A tyrosine on one strand of the target, a DUF2507 domain-containing protein from Bacillales, marks the binding site. Around it lie charged side chains, a leucine in a nearby loop and the edges of helices. A 63-residue minibinder meets this surface with its strands and loops.

Target sequence: MLNTPSPTISSFGYEIIRDHVLSSVLGKHEDEVLYWAGKDLARKFPCKTQGELIAFFADACWGTLELIKESKDGRIFHLTNDPELLQIKQRSFRLEAGFIAEQIQLANGYLTECYDEKREKQQYIMFTVKWDVKERIIQTIPTE

Starting binder: DYLDFPTAEDGVEYARRKAAESPDGDAFVKFRFERDGREYLASILAKAGSPRPAPPQSVREVR

Modelled complex:
């Protein structure tokens, strides 16, 4: 198998966009817009299984996503990364929360939301996902 | 299962209050509200002790 190594860029290039440009453009609306953007992104890059979701986090360099708890109507994940890459103080993780919520909603068909919490001393992000087993989502056709 | 509120902000505040009463510190709330003569369905997973509450996480119009 003949492969040319893919080019790489420094994490600084990613941080410029993620932690500075988006924050400046979105201002006080950053969390709301990022949640929506995460859901939009999930529809573009579907992850049909939890294994695919975890793999996407690694491939996107978002970090290591680990399932911590599972229940009838929810899941808890932890996100970790190298400390220099996590940017836990500066970064809004609403993008990842929206991505997780939409992927799980697409997979199980129930109305799903996700909340993120920074655990700065422990250096991880906790994602709490819950869905409503009484509210099935009808597949939506884009409208104009 | 959907509660009724005059505004989205009222629904979010209810959800925050329910989250504070919950043993887990969170609450999943669904509600209806009106804006500009139109009716909306909303959902939010609220967390106790959050600063200013965010808007509802999912919103869709009822026809």
């Amino acid at each position: 198998m003949l492969n040319t190594p893919s080019p790489t860029i420094s994490s600084f290039g990613y941080e410029i966009i993620r932690d500075h440009v988006l924050s400046s453009v979105l201002g006080k609306h950053e969390d709301e817009v990022l949640y929506w953007a995460g859901k939009d992104l999930a529809r573009k890059f579907p992850c049909k299984t939890q294994g695919e979701l975890i793999a996407f986090f690694a491939d996107a360099c978002w970090g290591t996503l680990e399932l911590i708890k599972e229940s009838k109507d929810g899941r808890i994940f932890h996100l970790t990364n190298d400390p220099e890459l996590l940017q836990i103080k500066q970064r809004s993780f609403r993008l990842e929360a929206g991505f997780i919520a939409e992927q799980i909603q697409l997979a199980n068909g129930y109305l799903t939301e996700c909340y993120d919490e920074k655990r700065e001393k422990q250096q991880y992000i906790m994602f709490t996902v819950k869905w409503d087993v009484k509210e099935r989502i009808i597949q939506t056709i884009p409208t104009e | 299962d959907y509660l009724d509120f005059p505004t989205a902000e009222d629904g979010v505040e209810y959800a925050r209050r329910k989250a504070a009463e919950s043993p887990d510190g969170d609450a999943f709330v669904k509600f209806r509200f009106e804006r500009d003569g139109r009716e909306y369905l909303a959902s939010i997973l609220a967390k106790a002790g959050s600063p200013r509450p965010a808007p509802p996480q999912s919103v869709r119009e009822v026809r």

The structures and effects described here are all computed, and none has been confirmed by experiment. Each step makes one or more replacements in the parent, the best binder so far.

## Step 1: Serine 50

It would seem that p.Ser50Asp raises predicted affinity for the target. In a binder loop, Ser50 hydrogen-bonds to target Tyr115, whereas Asp50 only grazes target Arg94. Binder Arg52 also gains a hydrogen bond to the backbone of target Asp116. That bond, or a negative charge near Arg94, may explain the gain. This variant becomes the parent.

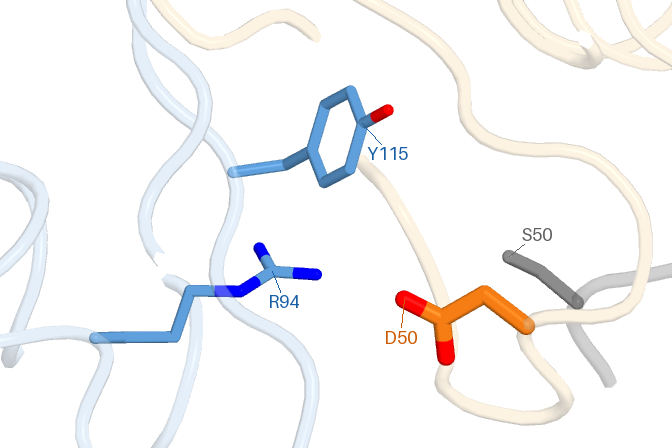
The p.Ser50Asp site, with the old side chain in gray, the new one in orange and target Arg94 and Tyr115 in blue. Throughout, dashed lines are the polar contacts of just the one model drawn; only those that persist from model to model count as bonds in the text.

## Step 2: Tyrosine 2 and leucine 45

Carrying p.Tyr2Arg/p.Leu45Arg, the modelled complex appears far less stable than the parent's. Tyr2, in a loop, had hydrogen-bonded to target Glu135, and Leu45, on the second strand, had rested against target Glu113, Cys114, Tyr115 and Lys130. The variant has no reliable pose. Burying a positive charge beside Lys130 could be costly, but the two replacements cannot be judged separately.

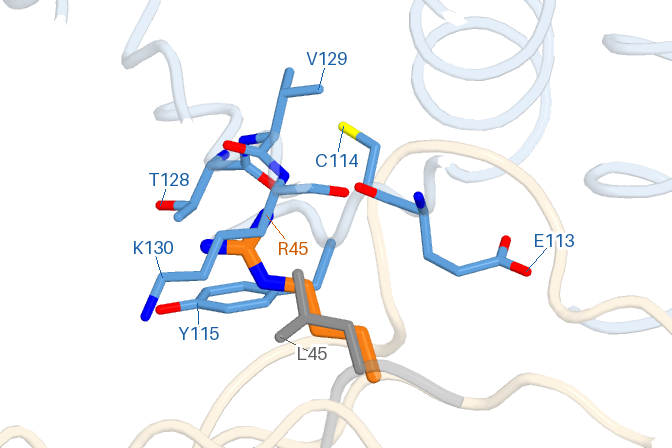
The p.Leu45Arg replacement laid onto the parent's pose, with target Glu113, Cys114, Tyr115, Thr128, Val129 and Lys130.

## Step 3: Alanine 19

Grafting p.Ala19Val onto the parent loosens its predicted grip. Neither side chain makes steady contact with the target from this position in the first helix, yet binder Lys30 stops packing against target Asp132. The effect is presumably indirect, perhaps because branched valine suits a helix less well than alanine.

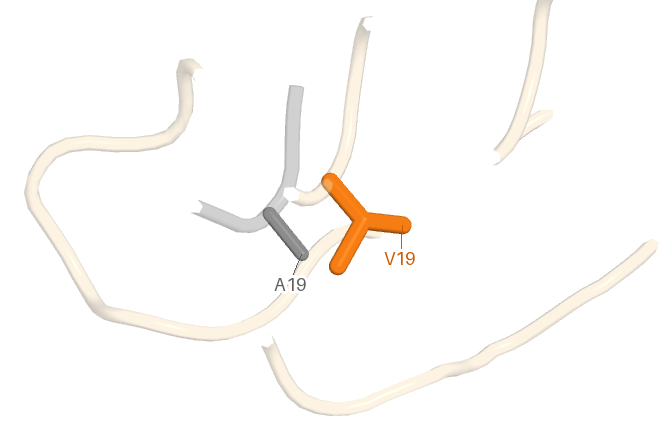
The p.Ala19Val site, with no target residue near enough to be drawn.

## Step 4: Proline 53

Predicted binding of the p.Pro53Trp variant is essentially unchanged. Pro53, in a loop, only brushes target Arg94, and tryptophan finds no steady partner. A large ring seems to add nothing without a surface to lie against, and the parent is kept.

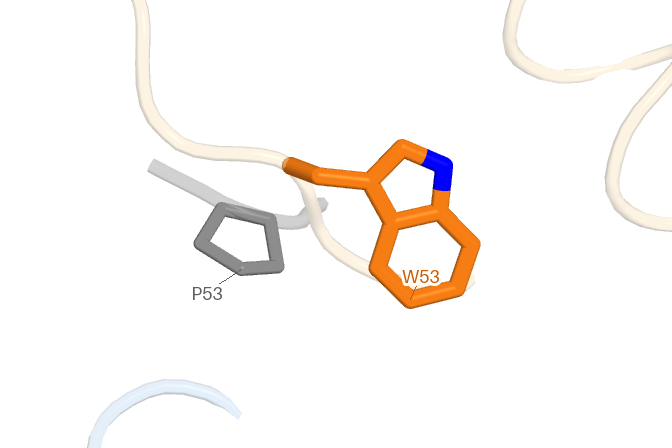
The p.Pro53Trp site, with no target residue within drawing range.

## Step 5: Arginine 60

According to the prediction, p.Arg60Lys makes the binder worse at holding the target. Arg60, on the third strand, has only marginal contact with target Glu135, and lysine keeps the charge but makes no steady contact. So small a difference does not readily explain the loss.

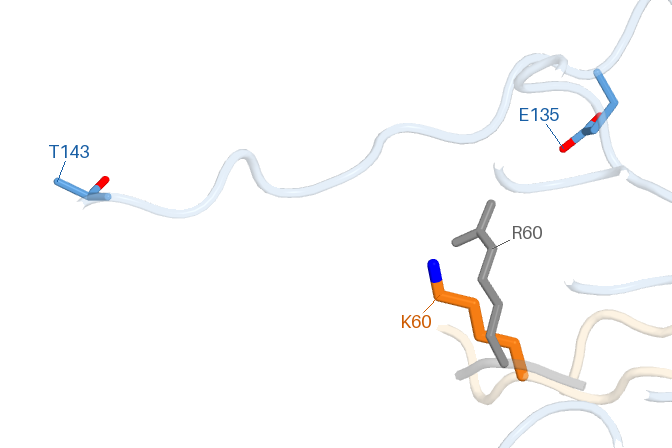
The p.Arg60Lys site, with target Glu135 and Thr143.

## Step 6: Proline 55

Predicted affinity comes out higher with p.Pro55Val. Both residues lie against Glu32, in a target helix, so the contacts alone do not account for the gain. Valine may fit the glutamate's carbon atoms better, or free the binder loop from the constraint of proline's ring. Val55 is carried forward.

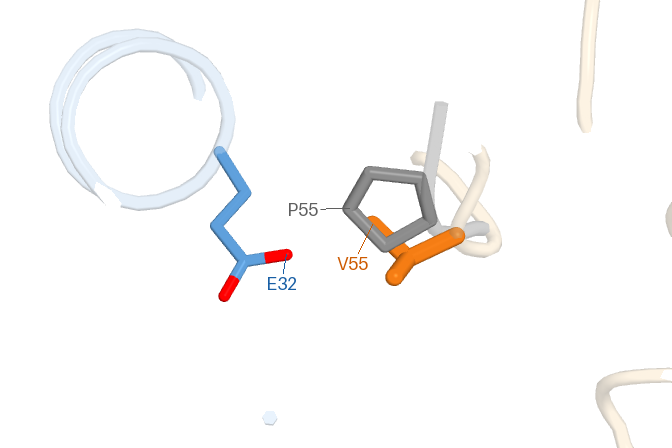
The p.Pro55Val site, with target Glu32.

## Step 7: Phenylalanine 28 and glutamine 57

With p.Phe28Gln/p.Gln57Tyr, the computed complex is much less stable than the parent's. Phe28, on the first strand, covers target Leu111, Thr112, Glu113, Lys130, Trp131 and Asp132, a patch that glutamine hardly reaches. Gln57, on the third strand, packs against target Tyr35 and Glu113 and hydrogen-bonds to the Cys114 backbone. Tyrosine turns instead to target Glu32, which binder Val55 no longer touches. Either the lost aromatic cover or the lost backbone bond could be responsible.

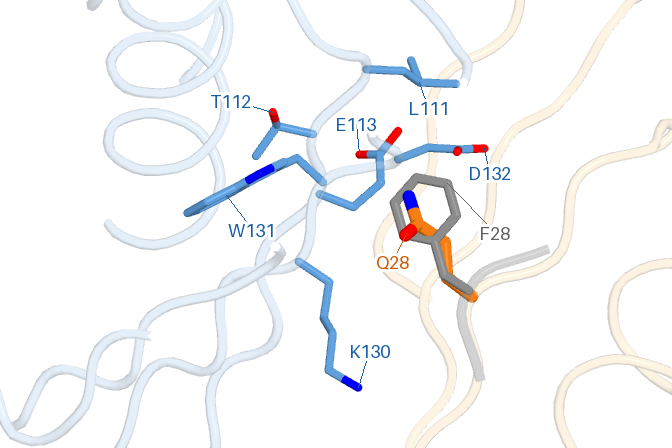
The p.Phe28Gln replacement, with target Leu111, Thr112, Glu113, Lys130, Trp131 and Asp132.

## Step 8: Arginine 60

Introducing p.Arg60Gln leaves the predicted grip about where it was. In this parent, Arg60 has no steady target contact, and glutamine makes none either. Positive charge therefore looks dispensable here, and the earlier result with lysine remains unexplained. Arg60 stays.

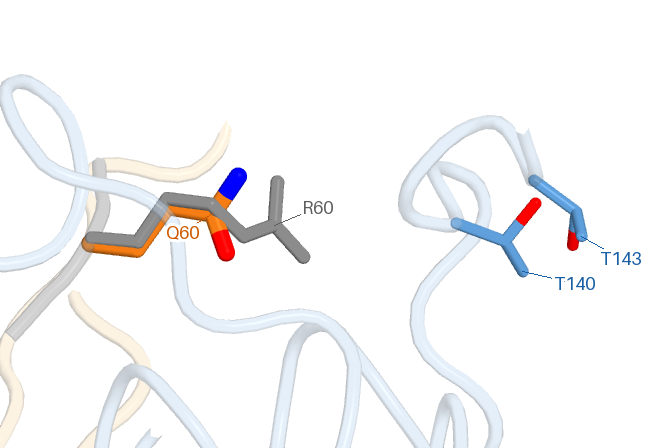
The p.Arg60Gln site, with target Thr140 and Thr143.

## Step 9: Tyrosine 2

In modelled binding, the p.Tyr2Phe variant is on a par with the parent. Removing the hydroxyl removes the hydrogen bond to target Glu135, while the ring still leans on that residue. The bond appears to be worth little, as is common where water competes for both partners. The parent is retained.

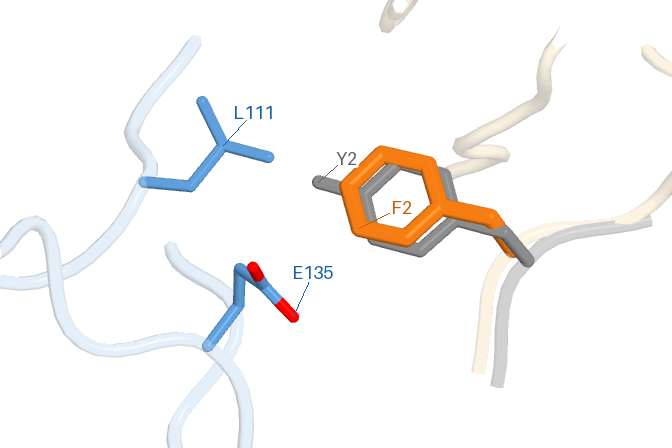
The p.Tyr2Phe site, with target Leu111 and Glu135.

## Step 10: Leucine 45

The prediction has p.Leu45Ile holding the target less well. Isoleucine touches the same target residues as leucine: Glu113, Cys114, Tyr115 and Lys130. Nearby, binder Asp50 takes over from Asp26 in bonding to Tyr115. Since the two side chains are equal in size, shape is the likely cause, with isoleucine branching closer to the backbone.

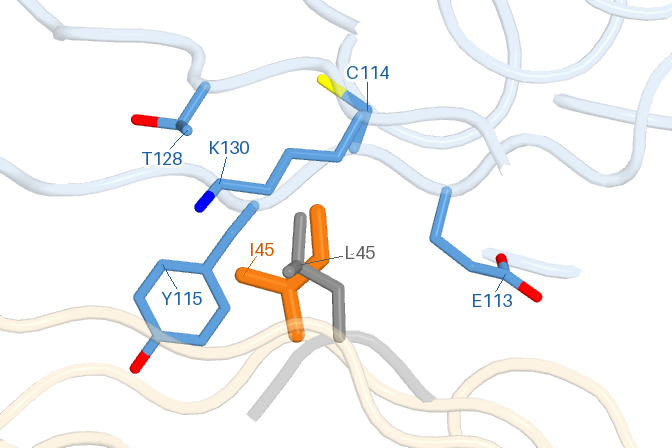
The p.Leu45Ile site, with target Glu113, Cys114, Tyr115, Thr128 and Lys130.

## Step 11: Leucine 45

It appears that p.Leu45Val leaves predicted affinity far lower. Valine still meets target Glu113, Tyr115 and Lys130 but no longer reaches Cys114, and binder Asp50 again displaces Asp26 at Tyr115. Valine shares isoleucine's early branch and is shorter, which suggests that this spot needs both the reach and the shape of leucine.

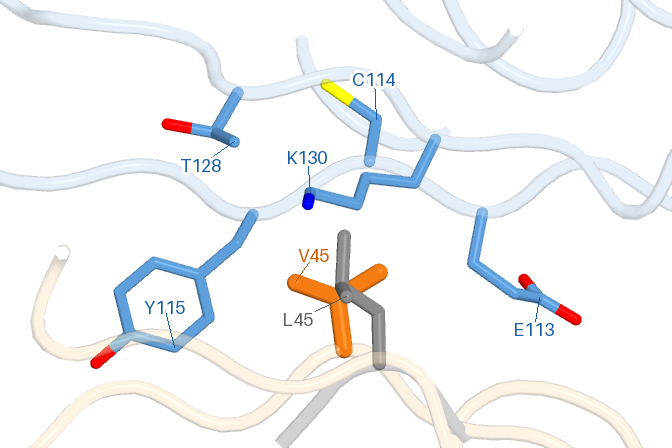
The p.Leu45Val site, with target Glu113, Cys114, Tyr115, Thr128 and Lys130.

## Step 12: Phenylalanine 28 and glutamine 57

Bearing p.Phe28Thr/p.Gln57Glu, the complex is predicted to be far less stable than the parent's. No trustworthy pose emerges, so the new contacts are unknown. Threonine is probably too small to cover the patch around target Leu111 and Lys130. Glutamate lacks the hydrogen-bond donor of glutamine's amide and would bring negative charge toward target Glu113. Again, neither replacement is isolated.

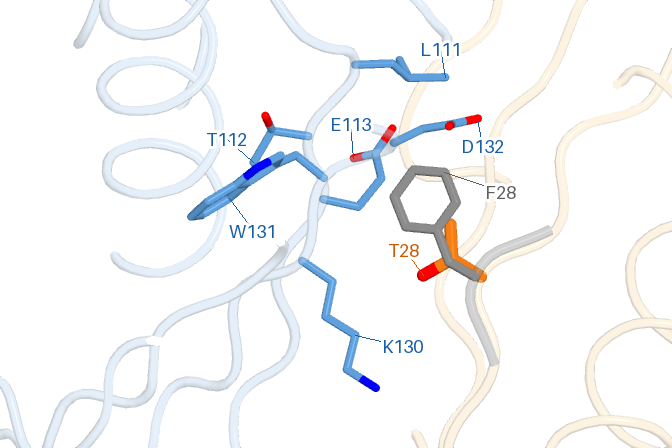
The p.Phe28Thr replacement laid onto the parent's pose, with target Leu111, Thr112, Glu113, Lys130, Trp131 and Asp132.

## Step 13: Leucine 3 and aspartate 26

Adding p.Leu3Pro/p.Asp26Ile to the parent improves its predicted grip. Position 3, in a loop, has no steady target contact before or after. On the first strand, Asp26 had a hydrogen bond to target Tyr115 and a salt bridge to Lys130, whereas Ile26 packs against Tyr115 and Thr128. Binder Leu45 gains contact with target Thr128 and Val129, while binder Tyr2 leaves Glu135. A broader nonpolar patch plausibly outweighs the lost polar bonds, although Pro3 may also contribute. Both replacements pass into the new parent.

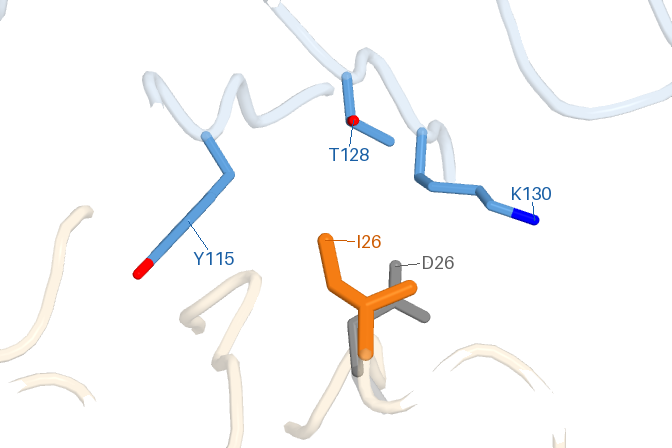
The p.Asp26Ile replacement, with target Tyr115, Thr128 and Lys130.

## Step 14: Serine 43

Predicted binding is severely impaired in the p.Ser43Asp variant. Ser43, on the second strand, hydrogen-bonds to target Glu113. Aspartate loses that bond, lies against target Leu111 and comes close to the like charge of Glu135. Binder Leu45 also loses contact with target Thr128 and Val129. These acidic surroundings probably suit a neutral hydroxyl much better than another carboxylate.

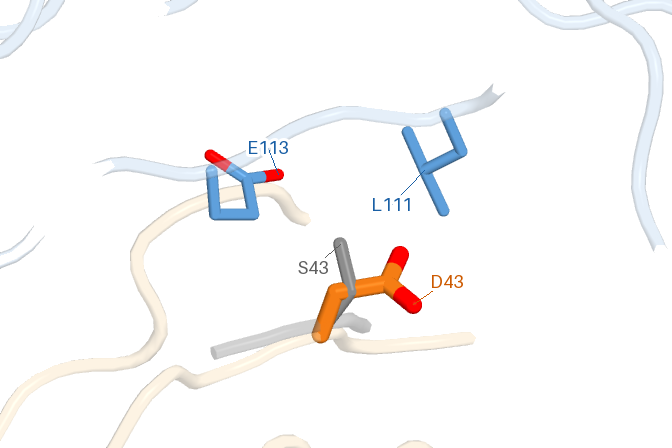
The p.Ser43Asp site, with target Leu111 and Glu113.

## Step 15: Serine 58

By the model's account, p.Ser58Pro makes the binder much worse at holding the target. Ser58, on the third strand, hydrogen-bonds to target Lys39 and Glu113, and proline makes no steady contact. Neighboring Gln57 also loses its bond to the target's Cys114 backbone. With neither a hydroxyl nor a backbone NH, proline likely both removes bonds and distorts the strand.

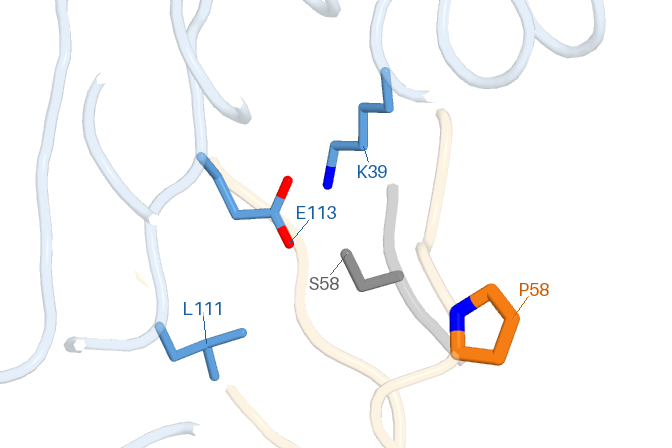
The p.Ser58Pro site, with target Lys39, Leu111 and Glu113.

## Step 16: Isoleucine 26

Expected affinity stays about the same with p.Ile26Met. Methionine lies against target Tyr115 and Thr128, just as isoleucine does. Elsewhere, binder Tyr2 regains its bond to target Glu135 and binder Leu45 loses contact with Val129. The position seems to accept nonpolar side chains of different shapes, and Ile26 is kept.

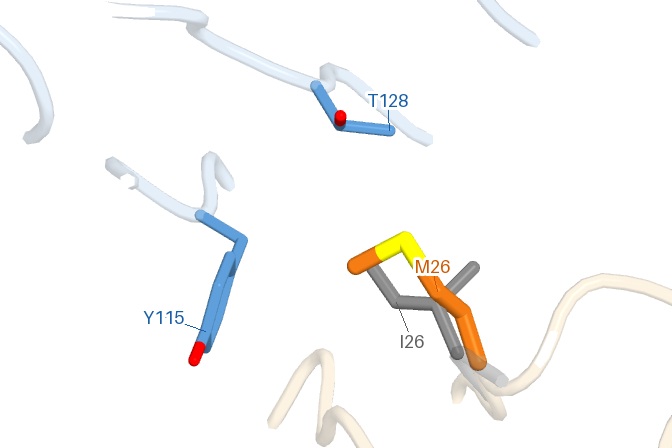
The p.Ile26Met site, with target Tyr115 and Thr128.

## Step 17: Aspartate 50

With p.Asp50Met, the modelled complex looks far less stable. In the current parent, Asp50 both packs against target Tyr115 and hydrogen-bonds to it. Methionine keeps only the packing, and binder Ile26 loses contact with target Tyr115 and Thr128. A short polar side chain may let this loop settle beside the tyrosine without disturbing its neighbors.

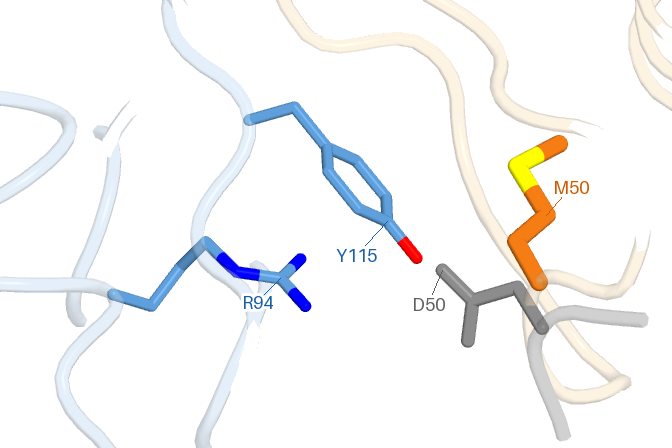
The p.Asp50Met site, with target Arg94 and Tyr115.

## Step 18: Arginine 52

Placing p.Arg52Gln in the parent greatly loosens its predicted grip. Although it sits near the like charge of target Arg94, this loop arginine holds target Asp116 through a salt bridge and a backbone hydrogen bond. Glutamine makes neither, and only skims target Asp31, Arg94 and Tyr115. The link to Asp116 appears to be worth more than any relief from repulsion.

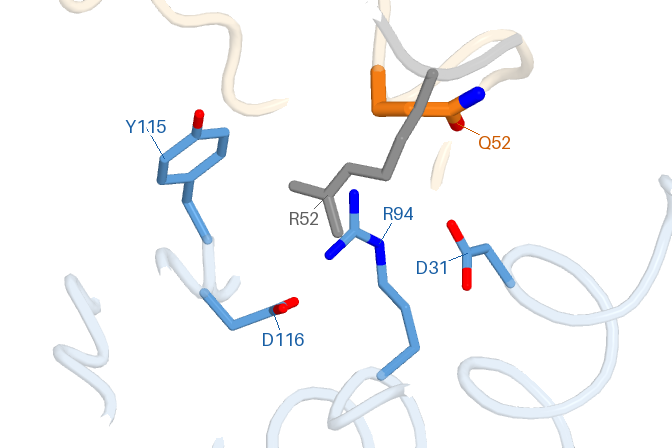
The p.Arg52Gln site, with target Asp31, Arg94, Tyr115 and Asp116.

## Step 19: Arginine 52

In computed binding, the p.Arg52Lys variant is greatly impaired. Lysine remains near the positive charge of target Arg94 but forms neither bond to Asp116. Charge alone thus seems insufficient: arginine's longer reach and its flat guanidinium group, with several donors, probably allow it to engage side chain and backbone together. The parent stands.

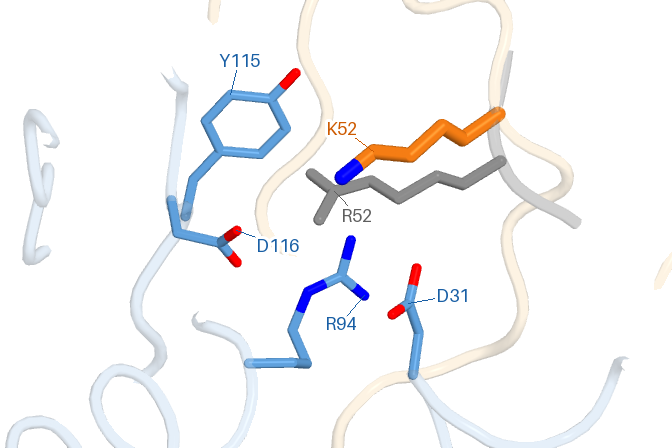
The p.Arg52Lys site, with target Asp31, Arg94, Tyr115 and Asp116.

## The resulting design

The best design is the parent established in step 13, which carries p.Leu3Pro/p.Asp26Ile/p.Ser50Asp/p.Pro55Val. It is predicted to bind far better than the starting binder, and its interface is modelled with confidence.

Final binder: DYPDFPTAEDGVEYARRKAAESPDGIAFVKFRFERDGREYLASILAKAGDPRPAVPQSVREVR

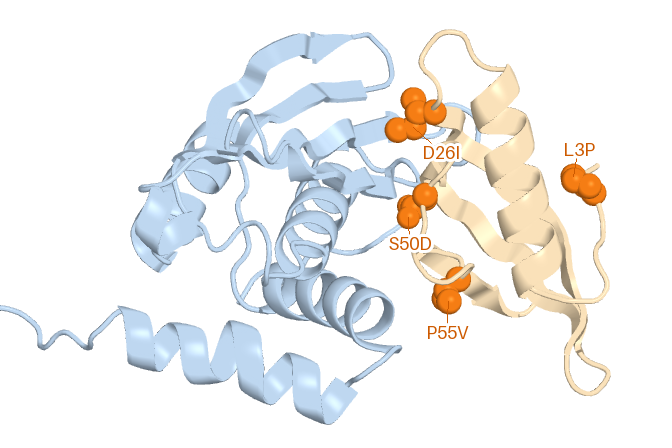
The whole final complex, with the target in pale blue, the binder in pale orange and the side chains that differ from the start as orange spheres.

The predictions favor a nonpolar center laid across the target's strands. Binder position 45 prefers leucine to isoleucine or valine against target Glu113 to Tyr115 and Thr128 to Lys130. Position 26 takes isoleucine or methionine against Tyr115 and Thr128. Phe28, over target Leu111 and Lys130, and Gln57, bonded to the Cys114 backbone, look worth keeping, though they are only ever replaced together.

Around this center, the predictions favor precisely placed polar groups on the binder: arginine at 52 for target Asp116, aspartate at 50 beside Tyr115, and serines at 43 and 58 for Glu113, the latter also reaching Lys39. Valine is preferred to proline at 55, against target Glu32. Binder Lys30 pairs with target Asp132 and Glu135, and binder Lys47 with Glu117, but neither lysine is tested.

The modelled results argue against negative charge at binder position 43, proline at 58, methionine at 50, and lysine or glutamine at 52. Valine at 19 and lysine at 60 are also disfavored despite making no steady target contact, while bulk at 53 and the hydroxyl at 2 offer no predicted advantage.